Engineer: The target is an Htaa domain-containing protein from Microbacterium, possibly a single domain of it: MIDVMDDSGDRAALRGPEMVSGLYWAVRESFVGYVAGTPDGQVFGDDGAETDGQGTFRFPLVATEHHGARWRIRFEGTVRFLAHGGMLNVTLASPVLDLDAEKGSLYVAVGDREVAILDVTPAAPVEVDGGWRVFPPLAAQLTPAGSALFGDVYAAGEPFAPLQVALPADAGTA

The starting binder is a nanobody, numbered sequentially rather than by an antibody scheme: DVQLVESGGGLVQPGGSLRLSCAASESNLGLNVMAWYRQGPGEQRELVAVIIAFGATNYADSVKGRFTISRDNAKNMVYLLMSNLRPEDTAVYYCNRLGGTPWGQGTQVTVSS

Here is the predicted structure of the unmutated complex.
Amino acid sequence: MIDVMDDSGDRAALRGPEMVSGLYWAVRESFVGYVAGTPDGQVFGDDGAETDGQGTFRFPLVATEHHGARWRIRFEGTVRFLAHGGMLNVTLASPVLDLDAEKGSLYVAVGDREVAILDVTPAAPVEVDGGWRVFPPLAAQLTPAGSALFGDVYAAGEPFAPLQVALPADAGTA
Amino acid sequence: DVQLVESGGGLVQPGGSLRLSCAASESNLGLNVMAWYRQGPGEQRELVAVIIAFGATNYADSVKGRFTISRDNAKNMVYLLMSNLRPEDTAVYYCNRLGGTPWGQGTQVTVSS
């Protein structure tokens, strides 16, 4: 018996969107949900950052440096959280992921500085067909500077959403 | 530790279709980056399909265009729709988080005339 599928099917409905390089990050579900549920709360992306409308954000890939187990991956885009007449005002801009074999950090831009806001547990990426490298979810915990960025509402060491990173397989070759 | 239970396997003729299901026993923490793997007789386990945030997907070249990974976060379910099956697709299929352990029992798919 031959099972022939008609081309009239909606390919987008049967298949998810194609993979796009970047950092995919839900930040912290309880935080995002809190701001989104606040009457004057605003959560939005800027400078190329996007959202799936379900609490996850994508920061576009800018550059990758890779040597052995060492990765330094730069992203662009900004995600902003505003509430309570501006008393809650958190900006996550231009993330940089820096990993080696034993540890990692996620930096965001604050003024002229890069500030390490997360400690990240490193893992090697998995090569997938079609020219992609996909990292396993990278566990992340807030640093003291990250705690300050979030208004000291979360203690240092508090778990935040794991980082998801998809790269072209030729990223970082040089 | 998240328990993942695969189901939906069976015996099917070449050219046929099956839909595999993967149920997570806990909250959807383990569904952020999910994958299907397969292991044929005497072979190493190989990655077949990946789904990440935004619903973005990637497939092994051997199954691209024939298999579709999807998920339903409300039900804590991940699926693999397999179409135009070939004898070479005969394997035990496993779902897991990408790079994760441990493995479930898997579900057997047998493609035979």

Where do they meet?

Analyst: The site includes the target's loop around P17 and M19, strand residues Y24, V128 and Q164, and the stretch from E50 to R58. The binder's CDR2 makes much of the contact. All structures and outcomes here are computed, and no experiment confirms them.

Engineer: The binder's F54 lies against target Y24, E50, T51, D52, T56, F57 and R58. What does F54H do?

Analyst: It brings a large predicted loss, and the model cannot place the binder reliably. Histidine's smaller, more polar ring probably fills this pocket less well.

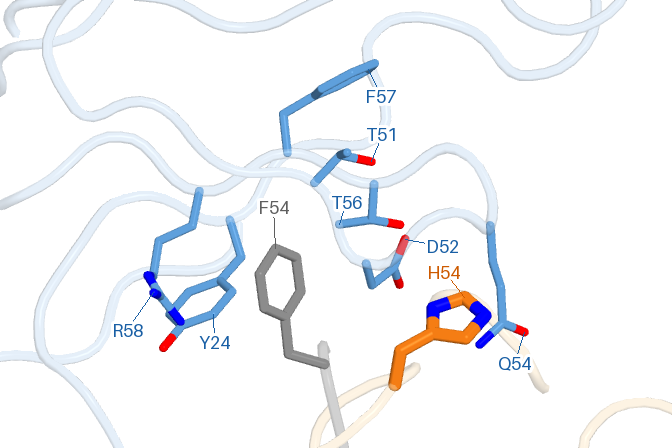
F54H overlaid on the baseline pose near target Y24, F57 and R58, with the old side chain gray, the new one orange and target residues blue. Throughout, dashed lines are the polar contacts of just the one model drawn; only those that persist from model to model count as bonds in the text.

Engineer: Binder G55 only grazes target G16 and P17. How does G55L fare?

Analyst: That variant is far less likely to bind, by the model, and its pose is uncertain. A branched, hydrophobic side chain may fit poorly beside this target loop.

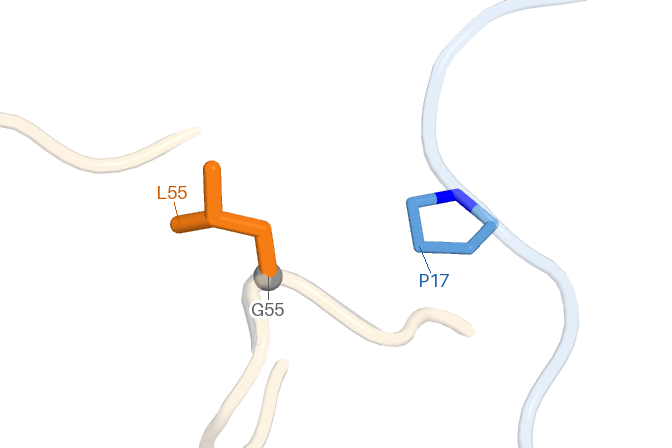
G55L beside target P17.

Engineer: Binder N58 rests on target M19 and V128 and hydrogen-bonds to the D129 backbone. What about N58M?

Analyst: It is predicted to be deleterious, with no dependable pose. Methionine is longer and lacks the polar amide, and either difference could matter.

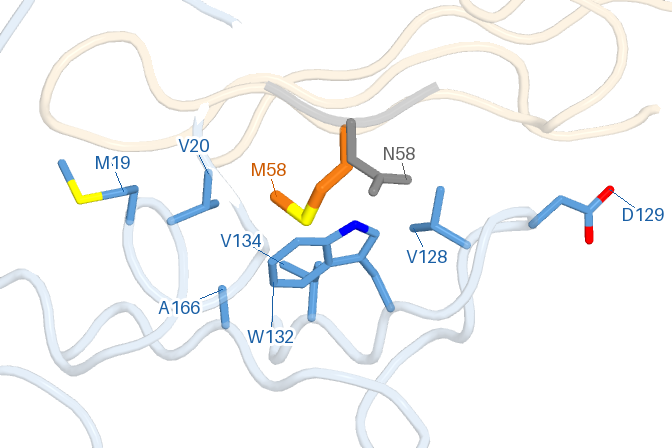
N58M among target M19, V128, D129 and W132.

Engineer: Back in the pocket by target Y24 and F57, what happens with F54R?

Analyst: Predicted binding falls sharply, and no convincing arrangement emerges. Together with histidine, this suggests that the pocket prefers a nonpolar ring, despite the acidic residues nearby.

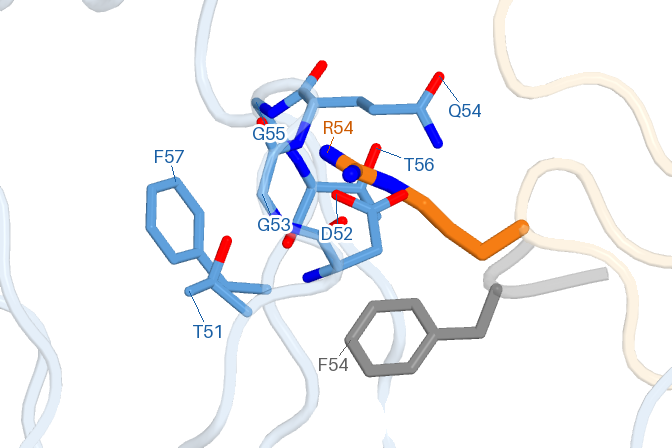
F54R overlaid on the baseline pose near target D52, T56 and F57.

Engineer: Binder I52 touches target M19 and Y24, while N58 meets M19, V128 and D129. What if I52Y and N58Y come together?

Analyst: The pair is computed to be strongly unfavorable, leaving the pose unresolved. Two big rings may crowd M19, but neither substitution can be blamed individually.

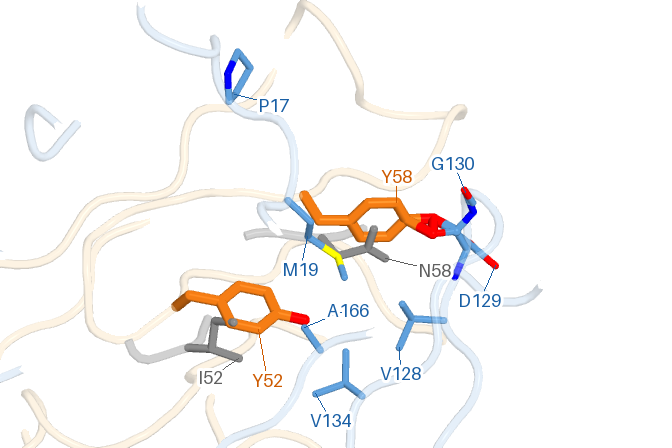
I52Y and N58Y around target M19, V128 and D129.

Engineer: Binder T57 forms a main-chain hydrogen bond with target P17. How about T57I?

Analyst: It is predicted to diminish binding, and the binder's placement becomes doubtful. Isoleucine keeps threonine's branching but lacks its hydroxyl, so polarity may matter here.

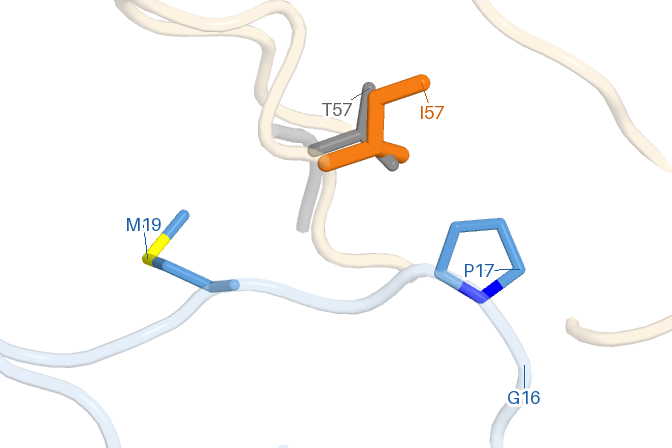
T57I near target G16, P17 and M19.

Engineer: Binder V50 brushes target V128, and binder Y59 brushes D129. What do V50T and Y59F do together?

Analyst: The result is a large predicted loss, without a trustworthy pose. Such light contacts don't explain it, and the substitutions' effects can't be separated.

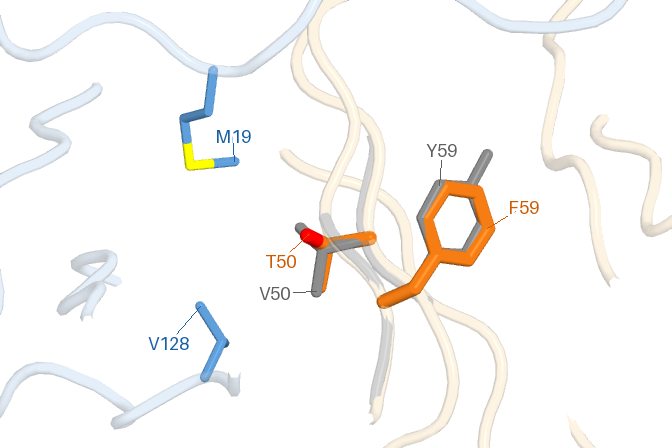
V50T and Y59F overlaid on the baseline pose near target M19 and V128.

Engineer: Binder A56 sits against target M19. What comes of A56N?

Analyst: It is predicted to be beneficial and becomes the baseline. Asparagine keeps the M19 contact, reaches target E18 and hydrogen-bonds to its backbone, though that alone doesn't establish the cause.

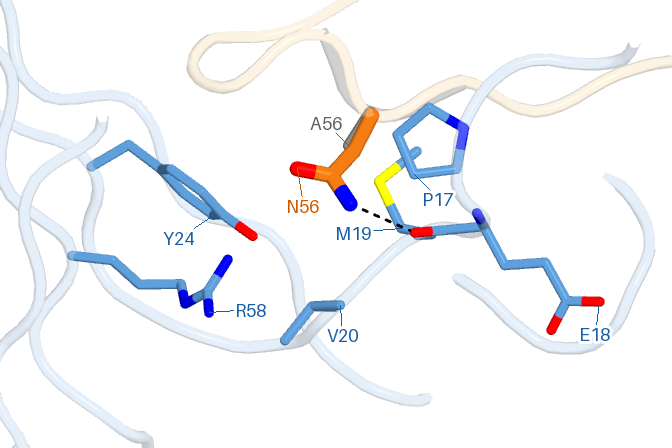
A56N beside target E18, M19 and Y24.

Engineer: What about I52T alone, where the binder's isoleucine meets target M19 and Y24?

Analyst: The model makes this variant much less likely to bind and settles on no clear pose. Threonine is smaller and polar, so it presumably covers that hydrophobic patch poorly.

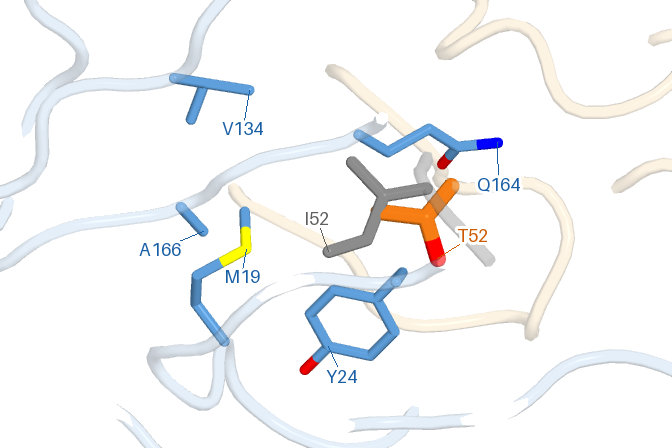
I52T overlaid on the baseline pose near target M19 and Y24.

Engineer: The binder's N56 now contacts target E18 and M19, with that hydrogen bond. And N56G?

Analyst: It is predicted to be about neutral, so N56 stays. Glycine only skims target P17, E18 and M19, which makes the hydrogen bond look dispensable. Both residues adopt turn conformations that alanine disfavors, so loop shape may explain the earlier gain.

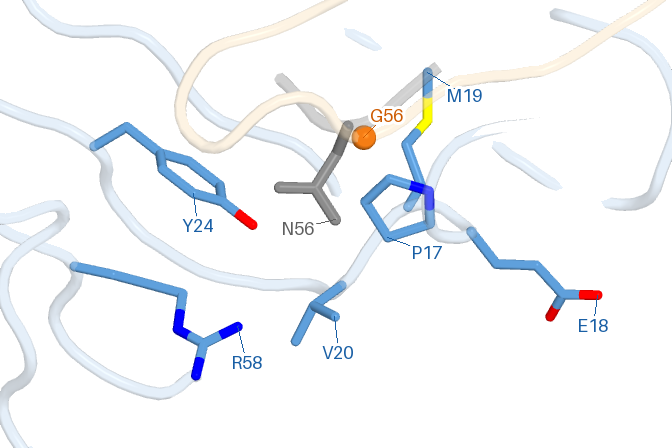
N56G beside target P17, E18 and M19.

Engineer: In this baseline, binder T57 pairs its backbone with target P17 and M19, and its side chain also bonds to the P17 backbone. What does T57L give?

Analyst: It is computed to be highly unfavorable. The main-chain bonds survive, but the side-chain bond disappears. Since isoleucine also scores poorly, the hydroxyl looks valuable.

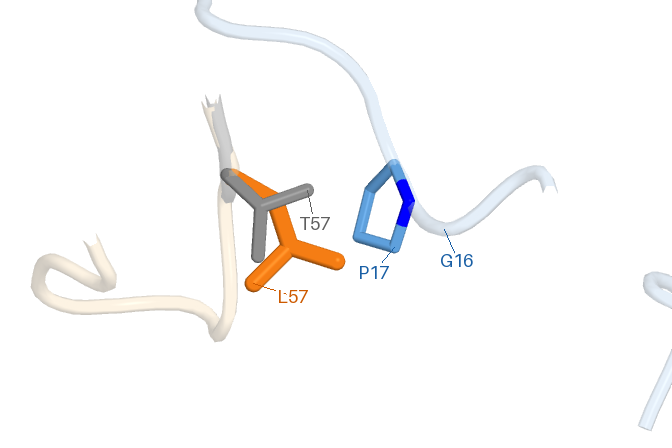
T57L next to target G16 and P17.

Engineer: Binder G55 lightly touches target P17. What is the effect of G55D?

Analyst: It gives a predicted gain and is carried forward. Aspartate merely grazes target G16 and P17, so contacts don't account for it. A short polar residue may suit this loop better than leucine does.

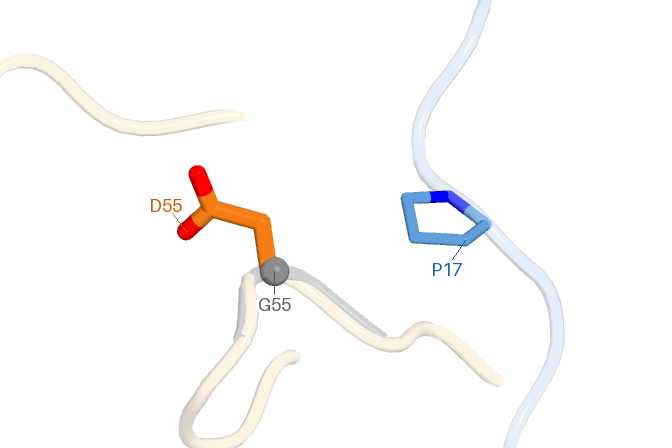
G55D beside target P17.

Engineer: In CDR1, binder V33 nestles against target P137 and Q164. How does V33K do?

Analyst: It is predicted to diminish binding greatly, and the pose is unreliable. Lysine probably forces a long, charged chain into a space suited to a compact hydrophobic one.

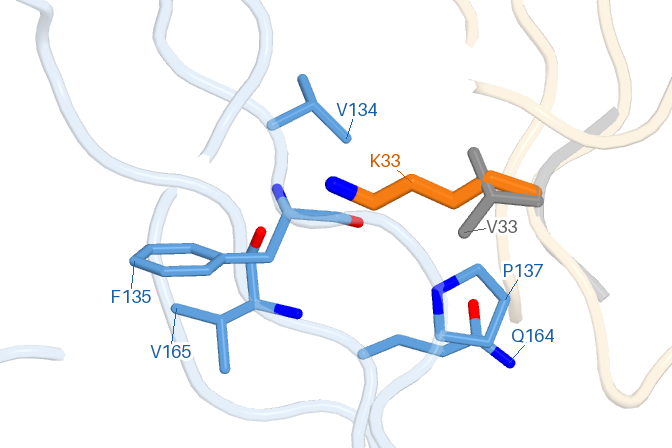
V33K overlaid on the baseline pose near target P137 and Q164.

Engineer: Binder G30 makes only glancing contact with target Q164. What about G30R?

Analyst: This substitution is predicted to boost binding and joins the baseline. Arginine lies along target E29, forms a salt bridge with it, and hydrogen-bonds to target T56 and the Q54 backbone. Its reach and charge likely engage a polar patch that glycine leaves unused.

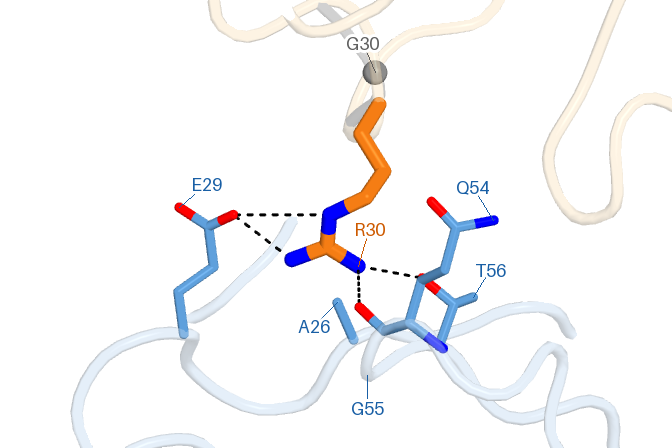
G30R among target E29, Q54 and T56.

Engineer: Binder N58 still touches target M19 and V128 and bonds to the D129 backbone. What does N58D change?

Analyst: Predicted binding is essentially unchanged, and the baseline keeps N58. Aspartate contacts target V128 and W132, giving up M19 and the hydrogen bond. Elsewhere, binder R30 and L31 stop packing against target E29 and P162, respectively, and binder D61 loses its backbone bond to D129. Those contacts appear negotiable.

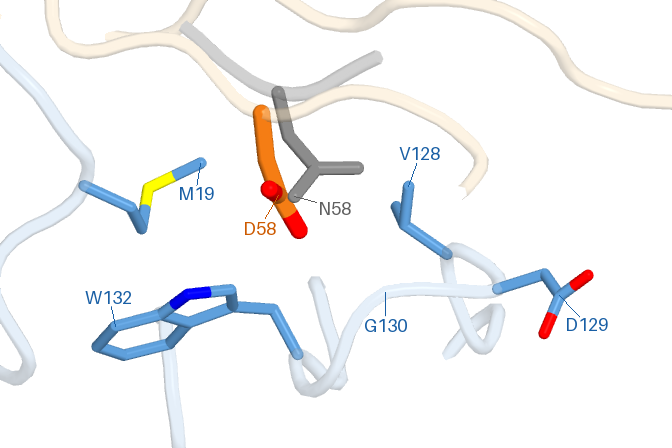
N58D near target V128, D129 and W132.

Engineer: Binder N32 just brushes target P137 and Q164, and N58 has those same partners, M19, V128 and D129. What about N32D with N58T?

Analyst: Together they are computed to be favorable, and both are kept. Binder D32 remains a marginal contact, while T58 packs against target M19, V128 and W132. The bonds from positions 58 and 61 to D129 are gone. A compact residue may fit position 58 better than methionine or tyrosine, but neither substitution can take sole credit.

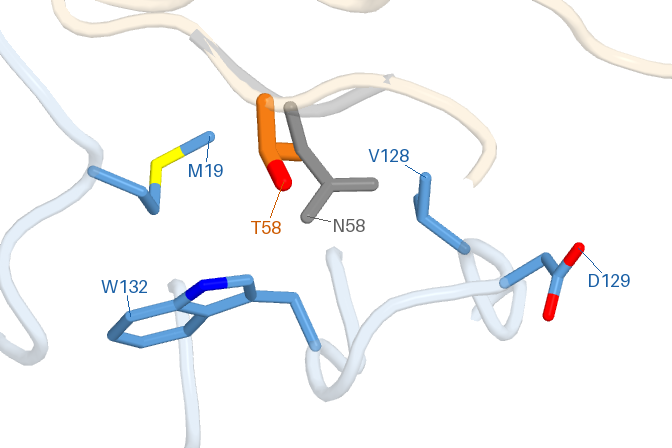
N58T among target M19, V128 and W132.

Engineer: Which design is best overall?

Analyst: That last variant, carrying G30R, N32D, G55D, A56N and N58T. It shows a large predicted gain over the start, with a confidently modelled interface: DVQLVESGGGLVQPGGSLRLSCAASESNLRLDVMAWYRQGPGEQRELVAVIIAFDNTTYADSVKGRFTISRDNAKNMVYLLMSNLRPEDTAVYYCNRLGGTPWGQGTQVTVSS

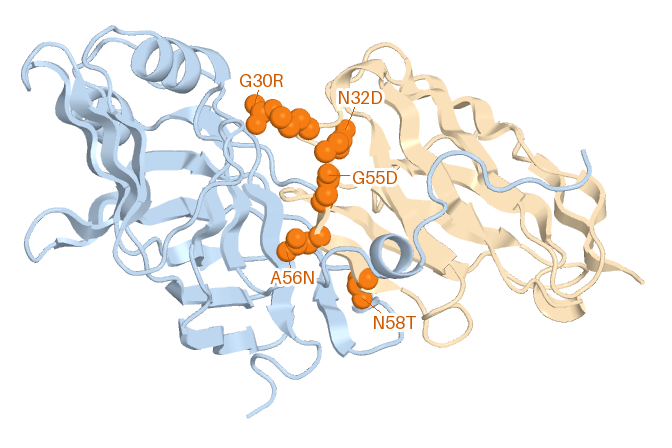
The final complex, with the target pale blue, the binder pale orange and the side chains that differ from the start as orange spheres.

Engineer: So what does this target want from a binder?

Analyst: The predictions favor a hydrophobic center in CDR2, with phenylalanine at 54 in the pocket by target Y24 and F57, and isoleucine at 52 over M19 and Y24. Threonine at 57 supplies a hydroxyl alongside the backbone pairing with the target's P17 loop. In CDR1, they favor compact valine at 33 against P137, and arginine at 30 reaching E29.

Small or short polar residues suit the rest of the CDR2 contact: aspartate at 55, asparagine or glycine at 56, and threonine, asparagine or aspartate at 58, with threonine seen only alongside D32. Binder L47 and L98 cover target V128, V126 and V134, but no variant probes them.

The predictions argue against histidine or arginine at 54, threonine at 52, lysine at 33, and larger hydrophobic side chains at 55, 57 or 58. The I52Y/N58Y and V50T/Y59F pairs are also disfavored.